The target is the eIF-4F 25 kDa subunit from Panheteroptera.

Target sequence: MEVVNYWDYKHPLEHTWTLWYLDSTRTKNWEECLMEVGSFSTIEDFWCFFNHIKPVSHLKVGCDYSLFKRGIRPMWEDDANKDGGRWMINVDKKTTTPGLDKYWLELVMCMIGECFTDHNENVNGATVNIRGKGNRISLWTRNTSNENGGMIKLGLKLKSVIGLAPNQVITFQTHQDCAKNNSSLAKATYFI

Starting binder sequence: MSVVEKVKEALKKLPFNEEQLIELAELYDELKETEEYEKDPDVRHLAMIALYYIVKSAKELSQ

This is the structural model for those sequences.
Amino acid sequence: MEVVNYWDYKHPLEHTWTLWYLDSTRTKNWEECLMEVGSFSTIEDFWCFFNHIKPVSHLKVGCDYSLFKRGIRPMWEDDANKDGGRWMINVDKKTTTPGLDKYWLELVMCMIGECFTDHNENVNGATVNIRGKGNRISLWTRNTSNENGGMIKLGLKLKSVIGLAPNQVITFQTHQDCAKNNSSLAKATYFI
Amino acid sequence: MSVVEKVKEALKKLPFNEEQLIELAELYDELKETEEYEKDPDVRHLAMIALYYIVKSAKELSQ
């Protein structure tokens, strides 16, 4: 059959992705706060998860969603993450258009759809953190290299994908620098 | 014709030449700005299918 209804078939993703949820307010034991929600490897299964979980903007303070390639835990100590870093986007808690939910969805779609092209292999996953002083979306990378401008190109693509204005600055920080500087410091390796 | 219908019609033209790929990419960007995209899960699903074929077709055309 040469003519098909695209709605009748599952569309395989390049990778299997694992969705994680963190509620740091439940207990003092961080590992008990982290939950693996599930994994998916098709567009259709992605929407089954995304349409059934709470929108990011509705999570209570202290909660995270994380989406990582299967086998990579959403923690900087993971072997895949430890030598990398993250592009960080600070988002106002009460946003209009575009808002936190749209920024997160657009990043997730680009990530699972392989839209970072030459940089897809450096993308490990993404997180969204709900905090009292402001919300954050982060794109996590395998390495910190800017060889041939690669990290800057990745950051510029990220800004474009989520629809940030050119004058909105995002920063890249290595995970090791975050650990040394009590992670709350905005000491950036790159910014754009 | 609505942007949703234009995307569905564009997807029927697979496999894409370069002009058809550019057309779908432009429609995809437009679709994401519609009210239907924000309100209708089926339209968001269509958008992801469009993105899937944009990326796949770009890869095939570069070979």

All structures and outcomes described here are computational predictions, and none has been confirmed by experiment.

The first mutant, p.Tyr53Met, replaces a tyrosine in the binder's fourth helix that rests against target His11. Predicted binding after this replacement deteriorates sharply. No reliable bound arrangement emerges, which suggests that a flexible methionine cannot stand in for the flat, hydroxyl-bearing ring. The starting design remains the parent, the best design so far and the one on which the next replacement is made.

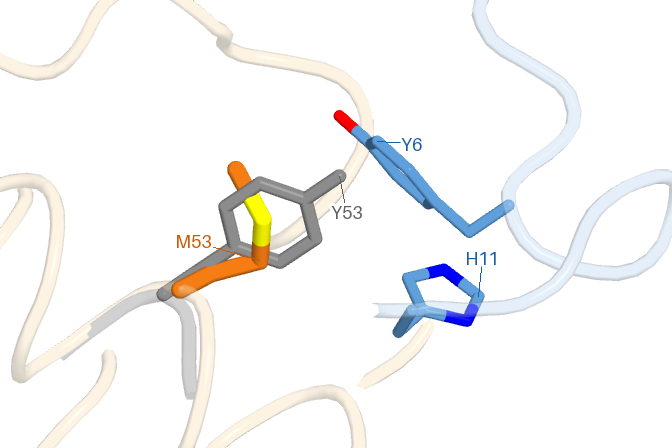
The p.Tyr53Met site with target Tyr6 and His11, showing the old side chain in gray, the new one in orange and target residues in blue. Each close-up shows one of several predicted models, with close polar atoms joined by dashes; the discussion ignores those that don't recur across predictions.

In the same helix, p.His45Tyr changes a histidine that hydrogen-bonds to target Glu44 and lies against both it and Trp47. In our computational screen, the replacement is predicted to strengthen binding. The tyrosine keeps a hydrogen bond to Glu44 and now packs against target Trp7 and Ile43 in place of Trp47. Its larger ring probably covers more nonpolar surface while still satisfying the carboxylate. This mutant becomes the parent.

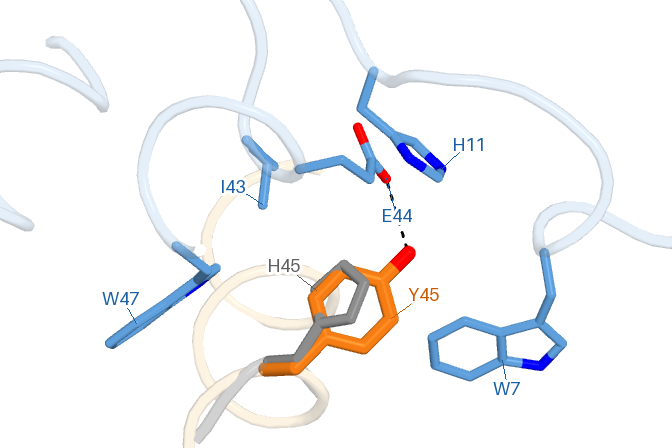
The p.His45Tyr site with target Trp7, His11, Ile43, Glu44 and Trp47.

The replacement p.Tyr37Val falls in the binder's third helix, where the tyrosine leans on target Leu105 and hydrogen-bonds to Glu106. Versus the parent, the mutant is predicted to bind far worse. Valine, short and without a hydroxyl, makes no lasting contact. The binder shifts, losing the salt bridge from its Glu33 to target Lys102 and the packing of its Tyr45 and Ile49 on target Trp7 and Ile43, respectively. Tyr37 thus appears to help position the whole binder.

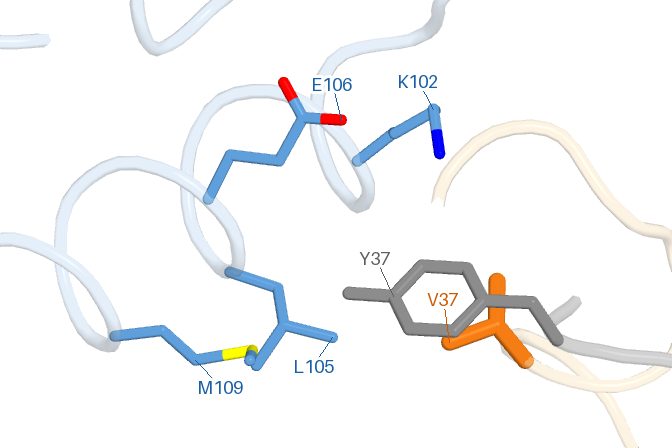
The p.Tyr37Val site with target Lys102, Leu105, Glu106 and Met109.

In the binder's first helix, p.Leu11Gln alters a leucine that sits against target Tyr6 and Trp7. Modelled binding after the replacement weakens. Glutamine does not settle on the target, and binder Tyr45 and Tyr53 lose their respective contacts with Trp7 and Tyr6. A nonpolar side chain may help hold these two aromatic loop residues against the binder.

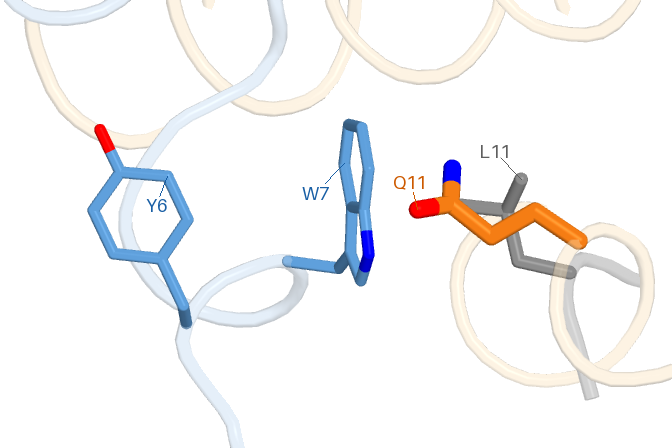
The p.Leu11Gln site with target Tyr6 and Trp7.

The mutant p.Met48Leu changes a fourth-helix methionine nestled among target Ile43, Phe46, Trp47, Met109 and Ile112. The screen predicts much weaker binding. Leucine touches the same residues, so the contacts alone do not explain the loss. Its shorter, branched shape may fit this hydrophobic pocket less well.

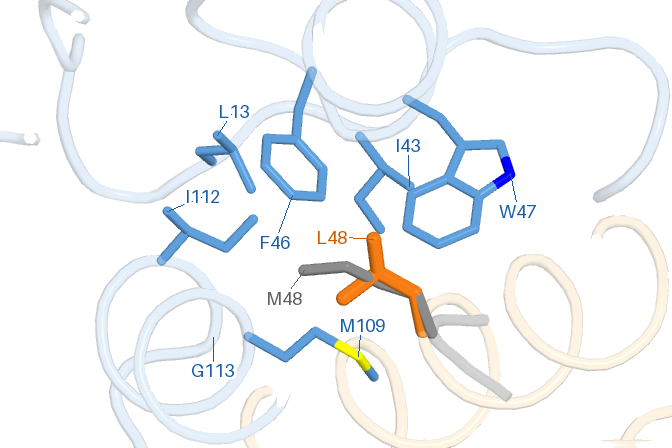
The p.Met48Leu site with target Ile43, Phe46, Trp47, Met109 and Ile112.

One position earlier, p.Ala47Glu replaces a binder alanine that only grazes target Met109. Compared with the parent, this mutant is expected to bind far worse. The model cannot place it on the target with confidence. A larger, negatively charged group is plausibly unwelcome beside nonpolar Met109 and near the target's acidic Glu106.

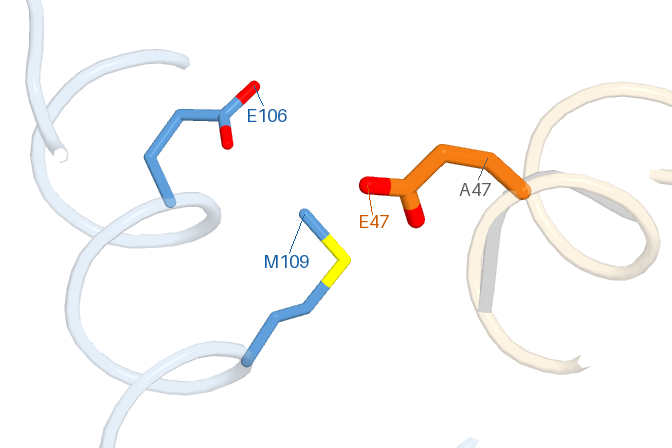
The p.Ala47Glu site with target Glu106 and Met109.

Further along the fourth helix, p.Val55Glu alters a valine in light contact with target Gly113, Glu114 and Cys115. Predicted binding falls steeply after the replacement. The glutamate packs against Cys115, but the salt bridge between binder Glu33 and target Lys102 disappears. Repulsion from Glu114 could outweigh the closer packing.

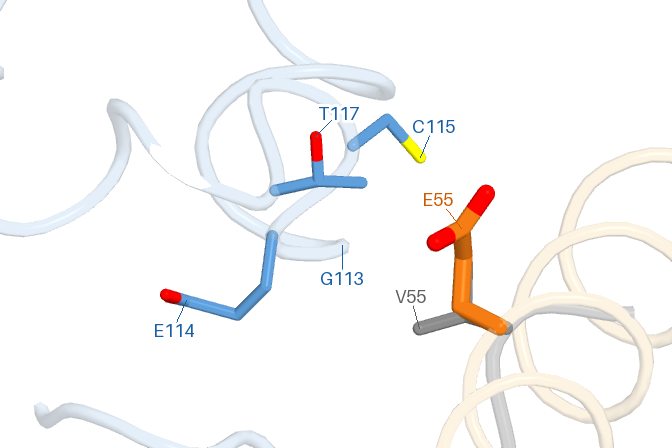
The p.Val55Glu site with target Gly113, Glu114, Cys115 and Thr117.

The replacement p.Tyr52Ser concerns a fourth-helix ring that lies against target His11, Pro12 and Ile43. It is predicted to weaken binding greatly, and no dependable complex is obtained. Serine retains a hydroxyl but has little reach or surface, so the ring bridging the target's loop and helix is probably what matters.

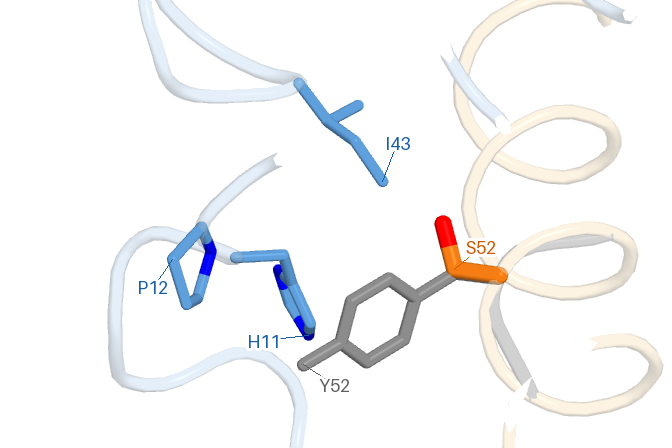
The p.Tyr52Ser mutant laid onto the parent's pose, with target His11, Pro12 and Ile43.

In the binder's second helix, p.Lys32Gln changes a lysine that packs on and forms a salt bridge with target Glu106, and also shares a backbone hydrogen bond with target Lys102. Relative to the parent, the mutant is computed to bind far worse. Glutamine merely brushes both residues. Binder Leu46 gains contact with target Tyr6, but binder Tyr37 loses its hydrogen bond to Glu106 and binder Met48 no longer packs on target Ile112. The positive charge seems to secure this side of the interface.

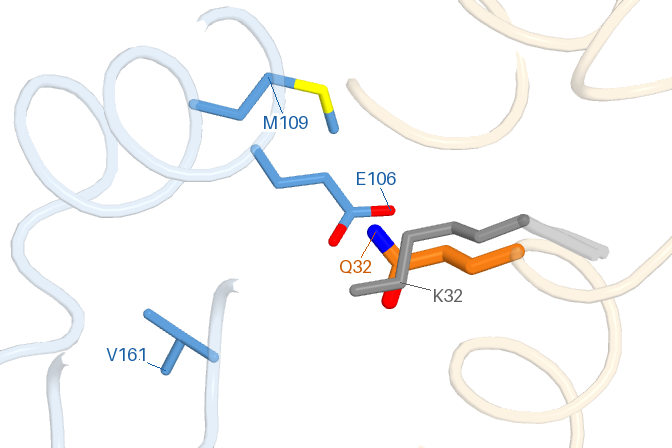
The p.Lys32Gln site with target Glu106, Met109 and Val161.

The mutant p.Tyr53Trp returns to binder position 53, where the current parent's tyrosine packs against target Tyr6 and His11 and hydrogen-bonds to Tyr9. Modelled binding after this replacement deteriorates greatly. Tryptophan only skims Tyr9 and His11. Since neither methionine nor a larger ring substitutes, the site probably depends on the particular shape and hydroxyl of tyrosine.

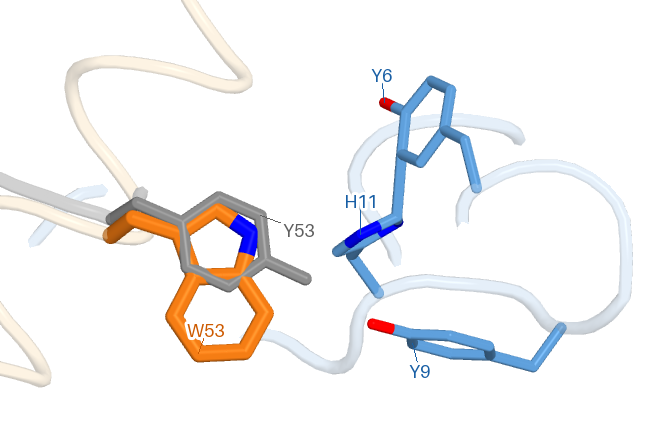
The p.Tyr53Trp site with target Tyr6, Tyr9 and His11.

With p.Met48Glu, the replacement again falls on the binder methionine enclosed by target Ile43, Phe46, Trp47, Met109 and Ile112. Our screen predicts a severe weakening of binding, with no trustworthy placement of the binder. Glutamate is similar in length, but burying its carboxylate without a compensating partner is likely to be costly.

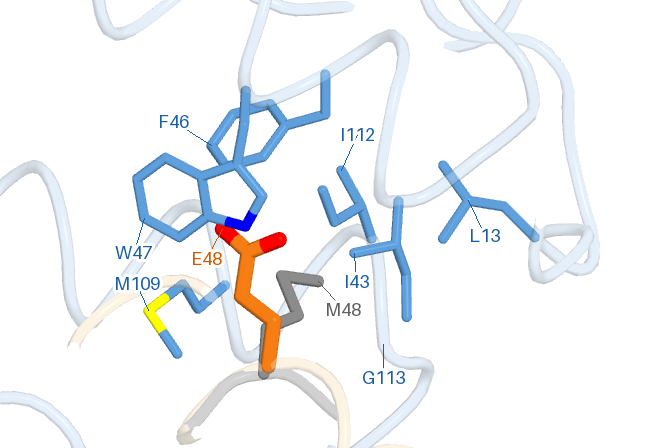
The p.Met48Glu mutant laid onto the parent's pose, with target Ile43, Phe46, Trp47, Met109 and Ile112.

The mutant p.Met48Phe alters that same methionine in the same target pocket. Versus the parent, it is predicted to bind better. Phenylalanine keeps all of the methionine's packing partners and also reaches target Gly113. A broad, rigid ring probably fills the space more fully than methionine or leucine, and it suits the aromatic lining of Phe46 and Trp47. This mutant, which also carries p.His45Tyr, becomes the parent.

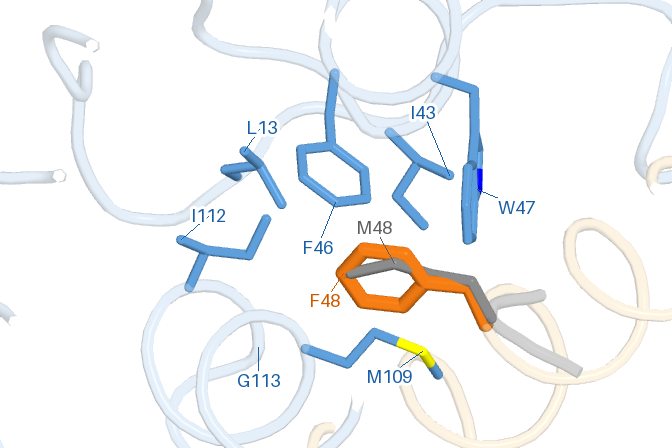
The p.Met48Phe site with target Ile43, Phe46, Trp47, Met109, Ile112 and Gly113.

In this parent, binder Tyr45 packs against target Trp7, Ile43, Glu44 and Trp47 and hydrogen-bonds to Glu44. After p.Tyr45Ala, predicted binding drops sharply, and the binder has no well-defined position on the target. A methyl group offers neither the surface nor the hydrogen bond that histidine and tyrosine provide, although the two losses cannot be separated here.

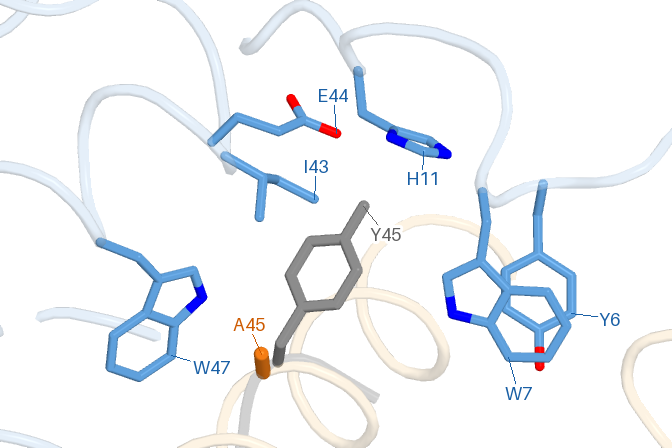
The p.Tyr45Ala site with target Trp7, Ile43, Glu44 and Trp47.

Next door in the fourth helix, p.Arg44Trp replaces an arginine that lies against target Trp47. The computed effect is a large loss of binding strength. Tryptophan packs more widely, on target Phe46, Trp47, Phe50 and Leu105, while binder Tyr37 gains packing on target Lys102 and Glu106, and binder Glu38 on Lys102. However, binder Phe48 parts from target Trp47, binder Leu14 parts from target Tyr6, and the salt bridge from binder Glu33 to Lys102 breaks. The bulky ring seems to win its contacts at the expense of more valuable ones.

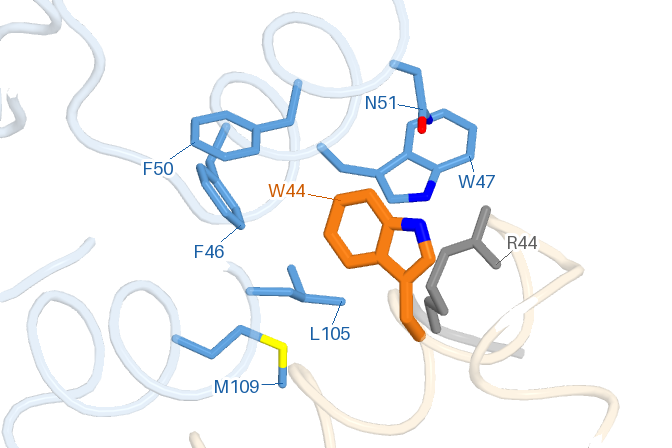
The p.Arg44Trp site with target Phe46, Trp47, Phe50 and Leu105.

The mutant p.Arg44Lys changes the same binder arginine beside target Trp47. Against the parent, it is expected to bind far worse, and no convincing complex forms. Positive charge alone therefore appears insufficient. Arginine's flat guanidinium group may stack on the indole in a way that lysine cannot, without the disturbance that tryptophan causes.

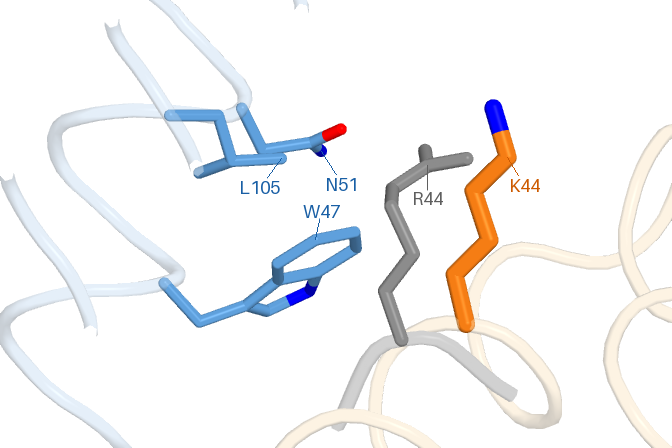
The p.Arg44Lys site with target Trp47, Asn51 and Leu105.

In the binder's second helix, p.Tyr28Phe removes the hydroxyl from a tyrosine in marginal contact with target Glu106 and Met109. Modelled binding after the replacement declines. Phenylalanine packs on Met109, so the contacts give no clear reason for the decline. The hydroxyl may suit the polar surroundings of Glu106, though no hydrogen bond is evident.

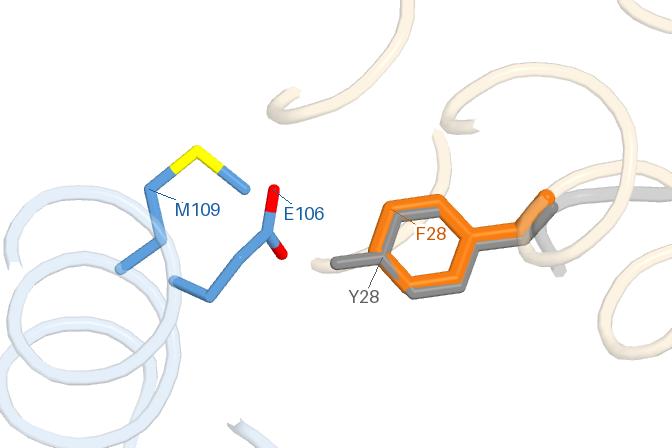
The p.Tyr28Phe site with target Glu106 and Met109.

The replacement p.Phe48Asp acts on the binder ring held among target Ile43, Phe46, Trp47, Met109, Ile112 and Gly113. In the screen, it is predicted to weaken binding drastically, leaving the binder's placement uncertain. Like glutamate, aspartate would bring a charge into a hydrophobic pocket, and it would also leave much of the space empty.

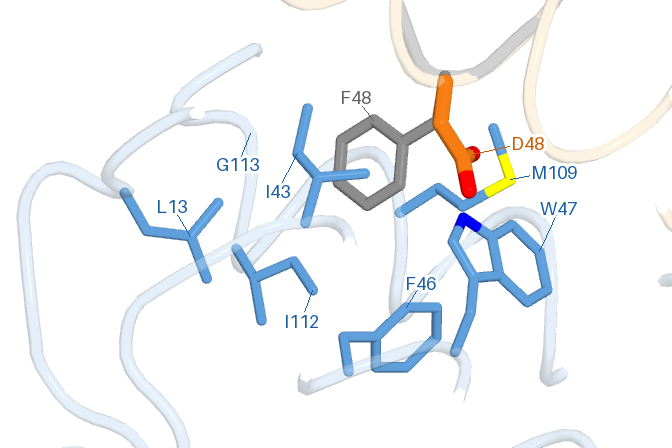
The p.Phe48Asp mutant laid onto the parent's pose, with target Ile43, Phe46, Trp47, Met109, Ile112 and Gly113.

The best design overall is p.His45Tyr/p.Met48Phe, which has a confidently modelled interface and is predicted to bind far better than the starting design.

Final binder sequence: MSVVEKVKEALKKLPFNEEQLIELAELYDELKETEEYEKDPDVRYLAFIALYYIVKSAKELSQ

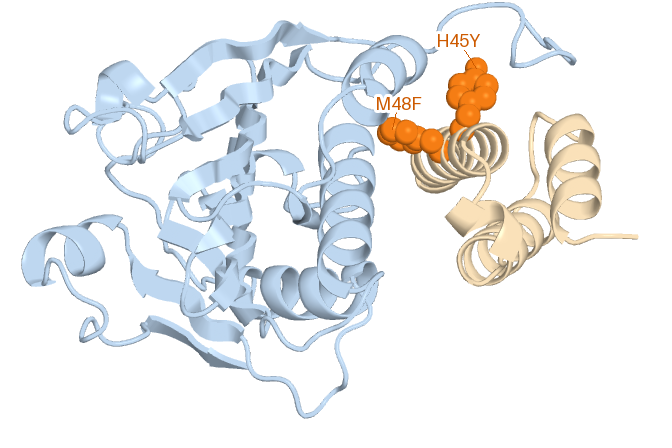
The final complex, with the target in pale blue, the binder in pale orange and the side chains that differ from the start as orange spheres.

For this target, the predictions favor a binder whose fourth helix presents well-fitted aromatic side chains. Position 48 does best with phenylalanine in the hydrophobic pocket formed by target Ile43, Phe46, Trp47, Met109 and Ile112. Position 45 does best with tyrosine, which combines packing on target Trp7, Ile43 and Trp47 with a hydrogen bond to Glu44. Binder Tyr52 and Tyr53 engage the target loop around His11, hydrogen-bonding to the Pro12 backbone and to Tyr9, respectively, while nonpolar binder Leu11 rests on target Tyr6.

Around this core, the predictions favor arginine at binder position 44 against target Trp47, and binder Lys32 and Tyr37 as salt-bridge and hydrogen-bond partners for target Glu106. They also prefer tyrosine to phenylalanine at binder position 28. They disfavor acidic side chains at binder positions 47, 48 and 55, small residues in place of the tyrosines at 37, 45 and 52, and tryptophan at 44 or 53. Even conservative exchanges, such as leucine at 48 or lysine at 44, carry large predicted costs, which suggests that shape matters here as much as chemical class.